Sequence changes in a minibinder against plastocyanin

The target is plastocyanin, a small copper protein that carries electrons in photosynthesis. The sequence used may be a single domain of it.

Target sequence: MKATLRAPASRAGAVRPVASLKAAVSRVASVAGVSVASLAVTLAAHADVTVKLGADSGALAFVPETVTIKSGETVNFVNNAGFPHNVVFDEDAVPEGVNADAISRGDLLNAPGETYSVKLSAPGEYGYYCEPHQGAGMVGKIVVQ

The binder is a minibinder of 91 residues, and its chain before any edit is as follows.

Starting design: GRIRIFIVNGKEIPLPLYSPAGRLFYDILERLKDYIVELYAEEFGPKVAIIRIRLKDKKLSKKEARKIADKAREEVKKDYPGYDIGIIVRN

Structure prediction before any mutation:
Amino acid sequence: MKATLRAPASRAGAVRPVASLKAAVSRVASVAGVSVASLAVTLAAHADVTVKLGADSGALAFVPETVTIKSGETVNFVNNAGFPHNVVFDEDAVPEGVNADAISRGDLLNAPGETYSVKLSAPGEYGYYCEPHQGAGMVGKIVVQ
Amino acid sequence: GRIRIFIVNGKEIPLPLYSPAGRLFYDILERLKDYIVELYAEEFGPKVAIIRIRLKDKKLSKKEARKIADKAREEVKKDYPGYDIGIIVRN
Repeated sequence: MKATLRAPASRAGAVRPVASLKAAVSRVASVAGVSVASLAVTLAAHADVTVKLGADSGALAFVPETVTIKSGETVNFVNNAGFPHNVVFDEDAVPEGVNADAISRGDLLNAPGETYSVKLSAPGEYGYYCEPHQGAGMVGKIVVQ
Repeated sequence: GRIRIFIVNGKEIPLPLYSPAGRLFYDILERLKDYIVELYAEEFGPKVAIIRIRLKDKKLSKKEARKIADKAREEVKKDYPGYDIGIIVRN
């Protein structure tokens, strides 16, 4: 191909297949050539976000303290410093209908680099904290758009 | 990490009182004993003490228990400079 363009019929994002036969573009391709680029862009739209458990200084904090993600994206909590840590969502600070316990990691992370990952879809704000360090102010927030 | 267990339901397993961690755990227990049925303590490294407590049935709200636990931690921490003391409250 060329072209680009002529799309196998499957790709949902395609518009105006100019192409044709005319100045195309592509489609598929176009959308399809656009498709290849579109596919890559689509995959990038689901990029993960990382939150450190403990600052590099050893401070008892989630870094960054607040992150914003799109619906369906994943937050990776990575054990960095000042461990052990955990990630517990506050049932009074999550969107209605979200089960805070189901998205929490109650077991402690004590190994360097140990990770807890969570995928969040319901839009809204998700407040969470580190249980052993809640008294030290180790709290965070995820905004899902 | 090393796990040490205190069983409050009529039985305690003493920690070595000659170590700072053992004394720290007893100091926390002394401040919380009227509110809890169990204290479970673990050292996760030098000067890192994590304490899990289980409340007496329905005596305190979760929020009230957190406040009492945080106050105990702050008071005991004064005698153990450099310790990371974490208290996890369970019902």

The target site is built mostly from loops. It offers an apolar surface (L60, F83, P84, L108, P132), polar and acidic residues around it (N86, D90, D92, N110, E131, H133), and glycines at G82 and G106. A short helical stretch, Q134 to A136, completes it. The binder meets this site with strands 3, 4 and 5 and with helix 2. All structures and all differences in binding described here are computed; none is measured. Each trial is compared with the running best, which is at first the starting design.

Trial 1. The edits are I50W on strand 4 and I88M on strand 5. In the running best, I50 rests against the target's P84 and P132, while I88 covers E131 and P132. The double variant ranks far lower, and the running best is unchanged. The model no longer places the binder with any confidence, so no contacts can be assigned to W50 or M88. Both new side chains are apolar, so lost hydrophobicity is an unlikely cause; a poor fit of the altered sizes and shapes is possible, but the pair cannot be separated.

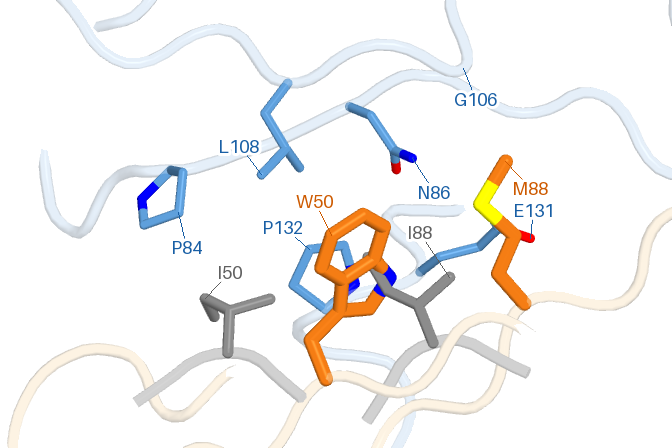
Close-up of I50W and I88M, with the old side chains in gray, the new ones in orange and the target's P84, N86, G106, L108, E131 and P132 in blue. The close-ups each come from a single predicted structure, whose polar contacts are dashed; the description keeps to bonds found in a majority of the models.

Trial 2. The edits are F44S on strand 3 and D84V on strand 5. F44 lies against the target's P84, L108 and N110, and D84 both hydrogen-bonds to H133 and rests on it. The variant is inferior by the score, and neither edit is kept. S44 holds no lasting contact with the target, and V84 sits on G135 and A136 instead of H133. The whole pose shifts, bringing new salt bridges from the binder's K62 to the target's D101 and from R66 to E131, and a new contact between I88 and L108. These gains do not offset the predicted loss. Serine is too small to replace an aromatic ring and valine cannot hydrogen-bond through its side chain, so either edit may contribute.

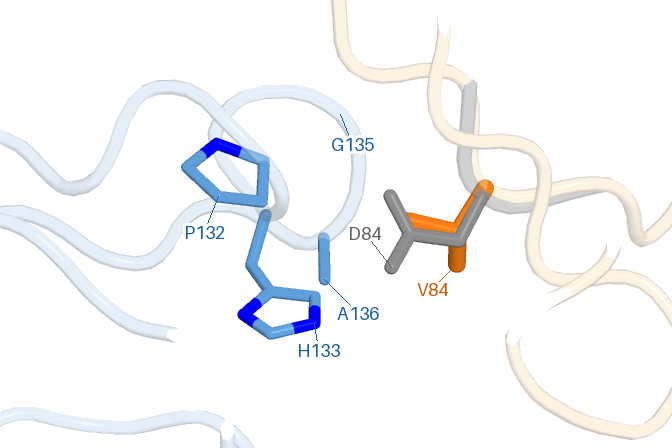
Close-up of D84V, with the old binder laid onto the new pose and the target's P132, H133, G135 and A136 shown.

Trial 3. The edits are V48I on strand 4 and I87V on strand 5, which exchange similar apolar side chains. V48 makes only marginal contact with the target's F83 and P84, and I87 is equally marginal against E131 and P132. Predicted binding is weaker, and the running best stands. I48 keeps the same slight contact as its predecessor, while residue 87 gains a hydrogen bond between its own backbone and that of P132. The contacts therefore do not explain the loss.

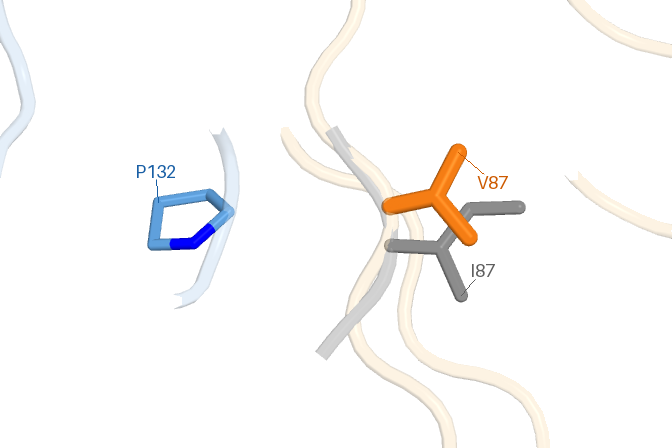
Close-up of I87V beside the target's P132.

Trial 4. The single edit is G86W on strand 5. G86 has no side chain and only grazes the target's P132. The result is a large predicted loss, and glycine is retained. No dependable placement of the binder emerges, so W86 has no contacts to report. The likely reason is size: tryptophan puts a large ring system where there was almost nothing, close to the target surface.

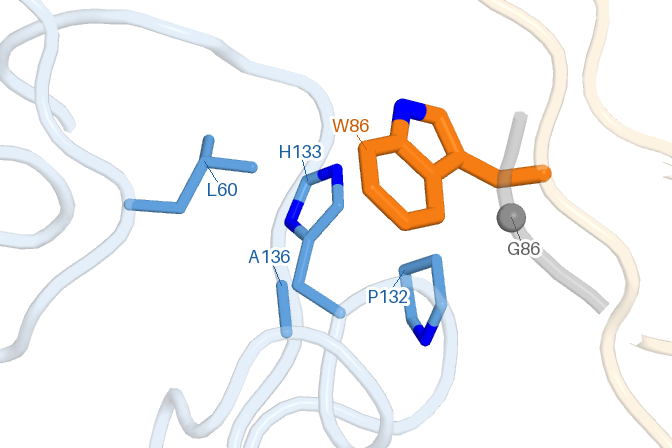
Close-up of G86W with the target's L60, P132, H133 and A136.

Trial 5. The edits are G86I and R90Q, both on strand 5. G86 is again the residue lightly touching P132, and R90 forms a salt bridge with the target's E131. The variant ranks far worse, and both original residues remain. As in the previous trial, the predicted complex is too uncertain for contacts to be read. Isoleucine is also much bulkier than glycine, and glutamine, being uncharged, cannot form the salt bridge. Either change could weaken predicted binding, and this trial does not divide the blame.

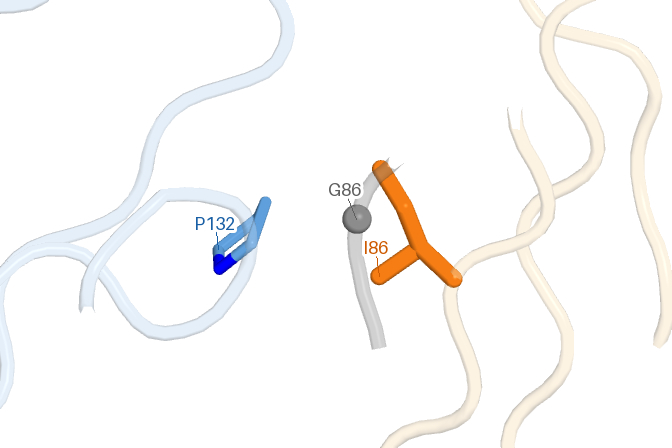
Close-up of G86I beside the target's P132.

Trial 6. The single edit is I88K on strand 5. I88 covers the target's E131 and P132 with an apolar side chain. Predicted binding is much weaker, so isoleucine stays. K88 has no reliable position in the model. Although E131 is acidic and nearby, the cost of putting a charged side chain in an apolar contact probably outweighs any attraction.

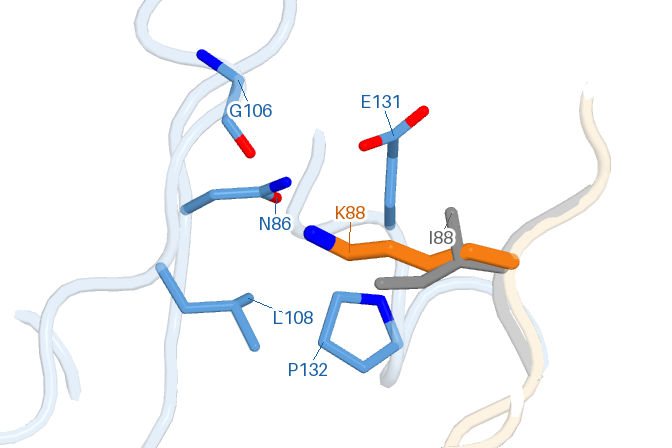
Close-up of I88K, with the variant laid onto the earlier design's pose and the target's N86, G106, L108, E131 and P132 shown.

Trial 7. The edits are I50A on strand 4 and I88L on strand 5. I50 touches P84 and P132 of the target, and I88 touches E131 and P132. The pair is far inferior by the score, and the running best is again unchanged. The model finds no trustworthy arrangement for A50 or L88. Alanine gives up most of the apolar surface of isoleucine, which is a plausible cause, whereas leucine is nearly the same size as the residue it replaces. Still, the two effects are not isolated.

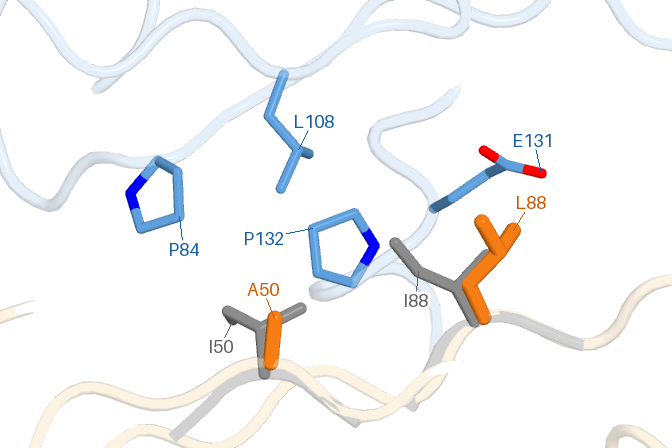
Close-up of I50A and I88L, with the variant laid onto the earlier design's pose and the target's P84, L108, E131 and P132 shown.

Trial 8. The edits are D70N on helix 2 and R90D on strand 5. D70 has only a faint contact with the target's G135, and R90 pairs with E131. The variant ranks far lower, and neither edit is carried forward. With the predicted pose uncertain, neither N70 nor D90 can be given a contact. R90D sets a negative charge near the negative E131, so repulsion may replace attraction; how much D70N adds is unknown.

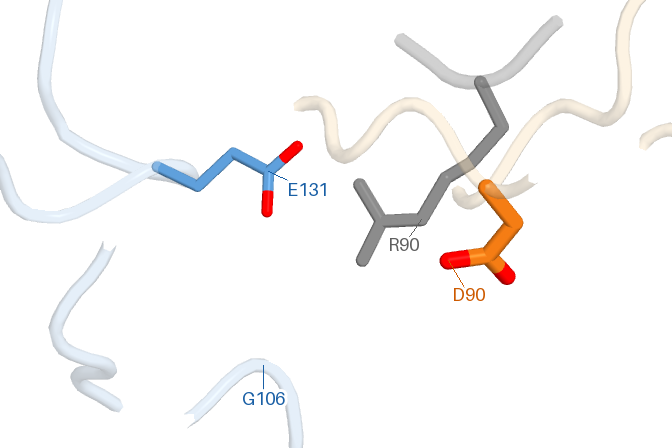
Close-up of R90D with the target's G106 and E131.

Trial 9. The single edit is F44T on strand 3. F44 spreads over the target's P84, L108 and N110. There is a large predicted loss, and phenylalanine is kept. The model offers no confident placement for T44. Threonine is smaller, more polar and lacks a ring, so it probably cannot replace the apolar cover that phenylalanine gives.

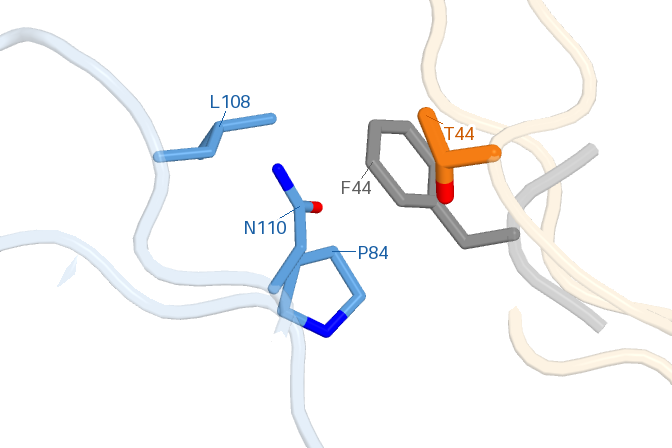
Close-up of F44T with the target's P84, L108 and N110.

Trial 10. The single edit is R66F on helix 2. R66 lies along the target's Q134. The variant ranks better, and F66 is carried forward in the new running best. F66 keeps the contact with Q134 and adds one with G135. A large, uncharged aromatic side chain probably suits this surface better than a charged one.

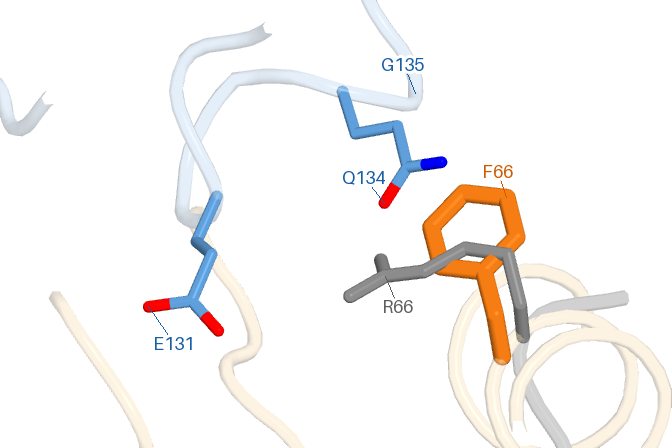
Close-up of R66F with the target's E131, Q134 and G135.

Trial 11. The single edit is F44Y on strand 3, now made alongside F66. F44 still contacts the target's P84, L108 and N110. The two designs rank about level, so the running best keeps phenylalanine. Y44 touches the same three residues. Tyrosine retains the aromatic ring, and its added hydroxyl brings no clear predicted gain.

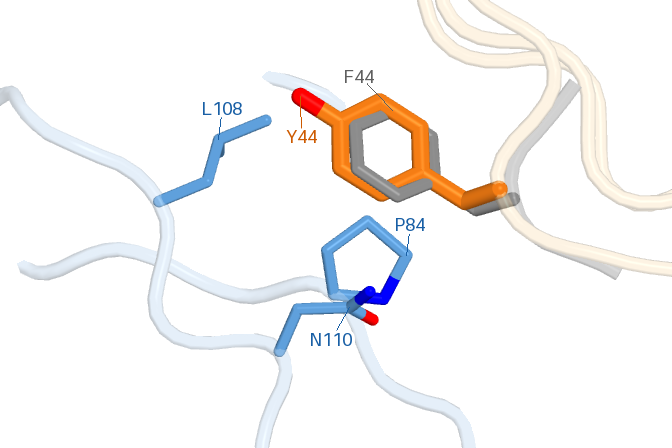
Close-up of F44Y with the target's P84, L108 and N110.

Trial 12. The single edit is F66S on helix 2. In the running best, F66 rests on the target's Q134 and G135. Predicted binding is far weaker with serine, and F66 remains. S66 keeps only a slight contact with Q134 and none with G135. The small, polar side chain probably offers too little surface here.

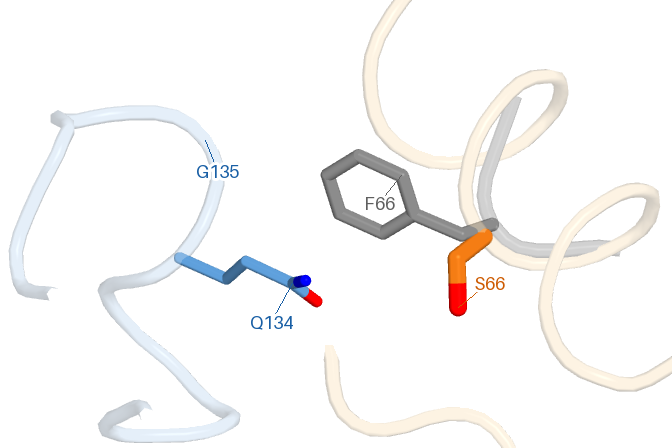
Close-up of F66S with the target's Q134 and G135.

Trial 13. The single edit is D84S on strand 5. D84 hydrogen-bonds to the target's H133 and lies against it. The variant ranks worse, and aspartate is retained. S84 makes only weak contact with L60 and H133, and F66 loses its contact with G135. A new hydrogen bond between the backbones of I87 and the target's P132 does not make up the difference. Serine is smaller than aspartate and carries no charge, which may be why it holds H133 less well.

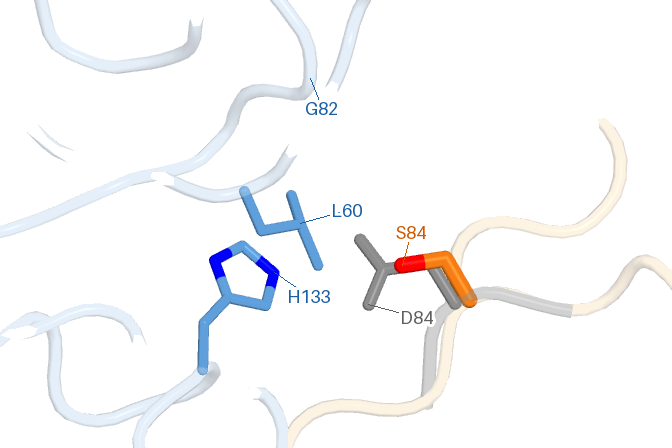
Close-up of D84S with the target's L60, G82 and H133.

Trial 14. The edits are L29K on helix 1 and D70E on helix 2. L29 has no lasting contact with the target, and D70 only brushes G135. The double variant is superior by the score, and both K29 and E70 are carried forward. K29 still makes no lasting contact, but E70 now rests firmly on G135. Elsewhere, I50 exchanges P84 for L108, F66 gives up G135 while keeping Q134, and R90 adds a hydrogen bond to the backbone of G106. Glutamate keeps the charge of aspartate on a longer side chain, which may explain its fuller contact. The predicted gain still belongs to the pair, since neither edit is tested alone.

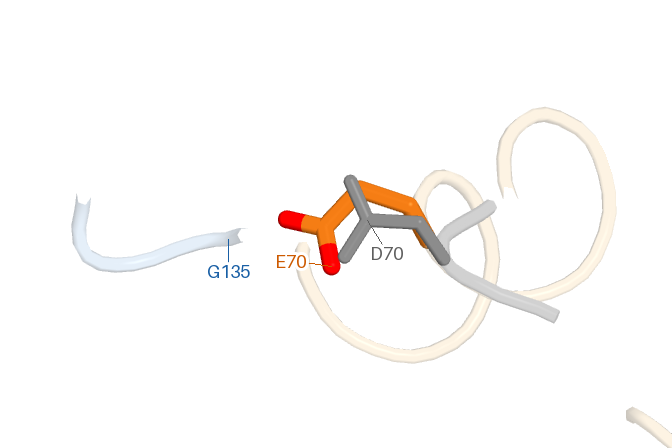
Close-up of D70E beside the target's G135.

Trial 15. The edits are F66L on helix 2 and R90M on strand 5. In the new running best, F66 touches the target's Q134, while R90 forms a salt bridge with E131 and a hydrogen bond to the backbone of G106. The variant ranks lower, and both edits are dropped. L66 still rests on Q134, but M90 has no lasting contact, and R73 loses its hold on G135. A backbone hydrogen bond between I87 and P132 appears without rescuing the score. Methionine has no charge to pair with E131, a likely part of the loss, though the share due to F66L is unresolved.

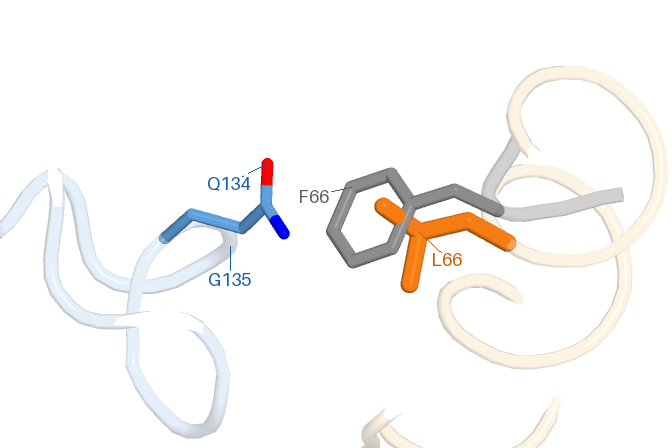
Close-up of F66L with the target's Q134 and G135.

Trial 16. The single edit is R73H on helix 2. R73 lies against the target's G135. The change brings a predicted loss, and arginine stays. H73 makes no lasting contact with the target. Histidine is shorter than arginine, so it may not reach G135.

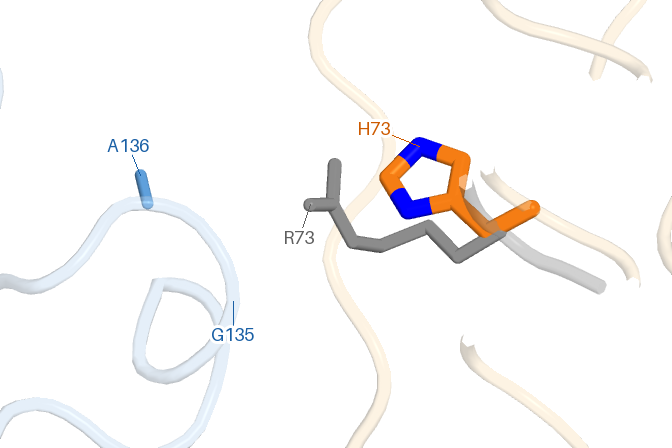
Close-up of R73H with the target's G135 and A136.

The overall best is therefore the design from trial 14, which combines R66F, L29K and D70E. It ranks far better than the starting design, and its interface is predicted with confidence. Whether it binds in reality is unknown.

Final design: GRIRIFIVNGKEIPLPLYSPAGRLFYDIKERLKDYIVELYAEEFGPKVAIIRIRLKDKKLSKKEAFKIAEKAREEVKKDYPGYDIGIIVRN

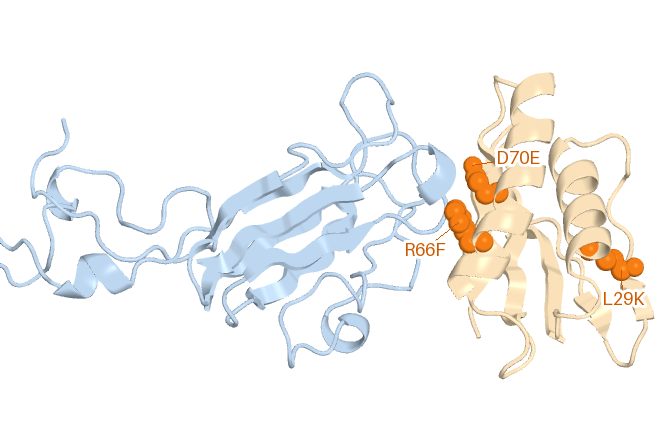
The whole final complex, with the target in pale blue, the binder in pale orange and the side chains that differ from the starting design as orange spheres.

What plastocyanin wants from a binder

For the apolar part of the site, the predictions favor an aromatic residue at binder position 44, against P84 and L108. Phenylalanine and tyrosine rank alike, and threonine alone ranks far lower. Isoleucine at 88, over E131 and P132, is also favored: lysine alone is very costly there. Isoleucine at 50 is the safer choice, but its replacements were tried only together with changes at 88. Position 86, close to P132, is best left as glycine, since tryptophan alone brings a large loss.

Around this surface, the predictions favor specific polar partners. Aspartate at 84 suits H133, and serine alone is a poorer substitute. Arginine at 90 can pair with E131 and reach the backbone of G106; every design without it ranks lower, though always with a second edit present. In the final model K63 also forms a salt bridge with D92, a contact no trial tests.

Along Q134 and G135, the predictions favor a large aromatic side chain at 66, with phenylalanine ahead of arginine and far ahead of serine. Arginine is preferred to histidine at 73. Glutamate at 70 looks favorable, but its benefit is not separated from that of L29K. The main things to avoid are small polar residues at 44 and 66, a charge at 88, and bulk at 86.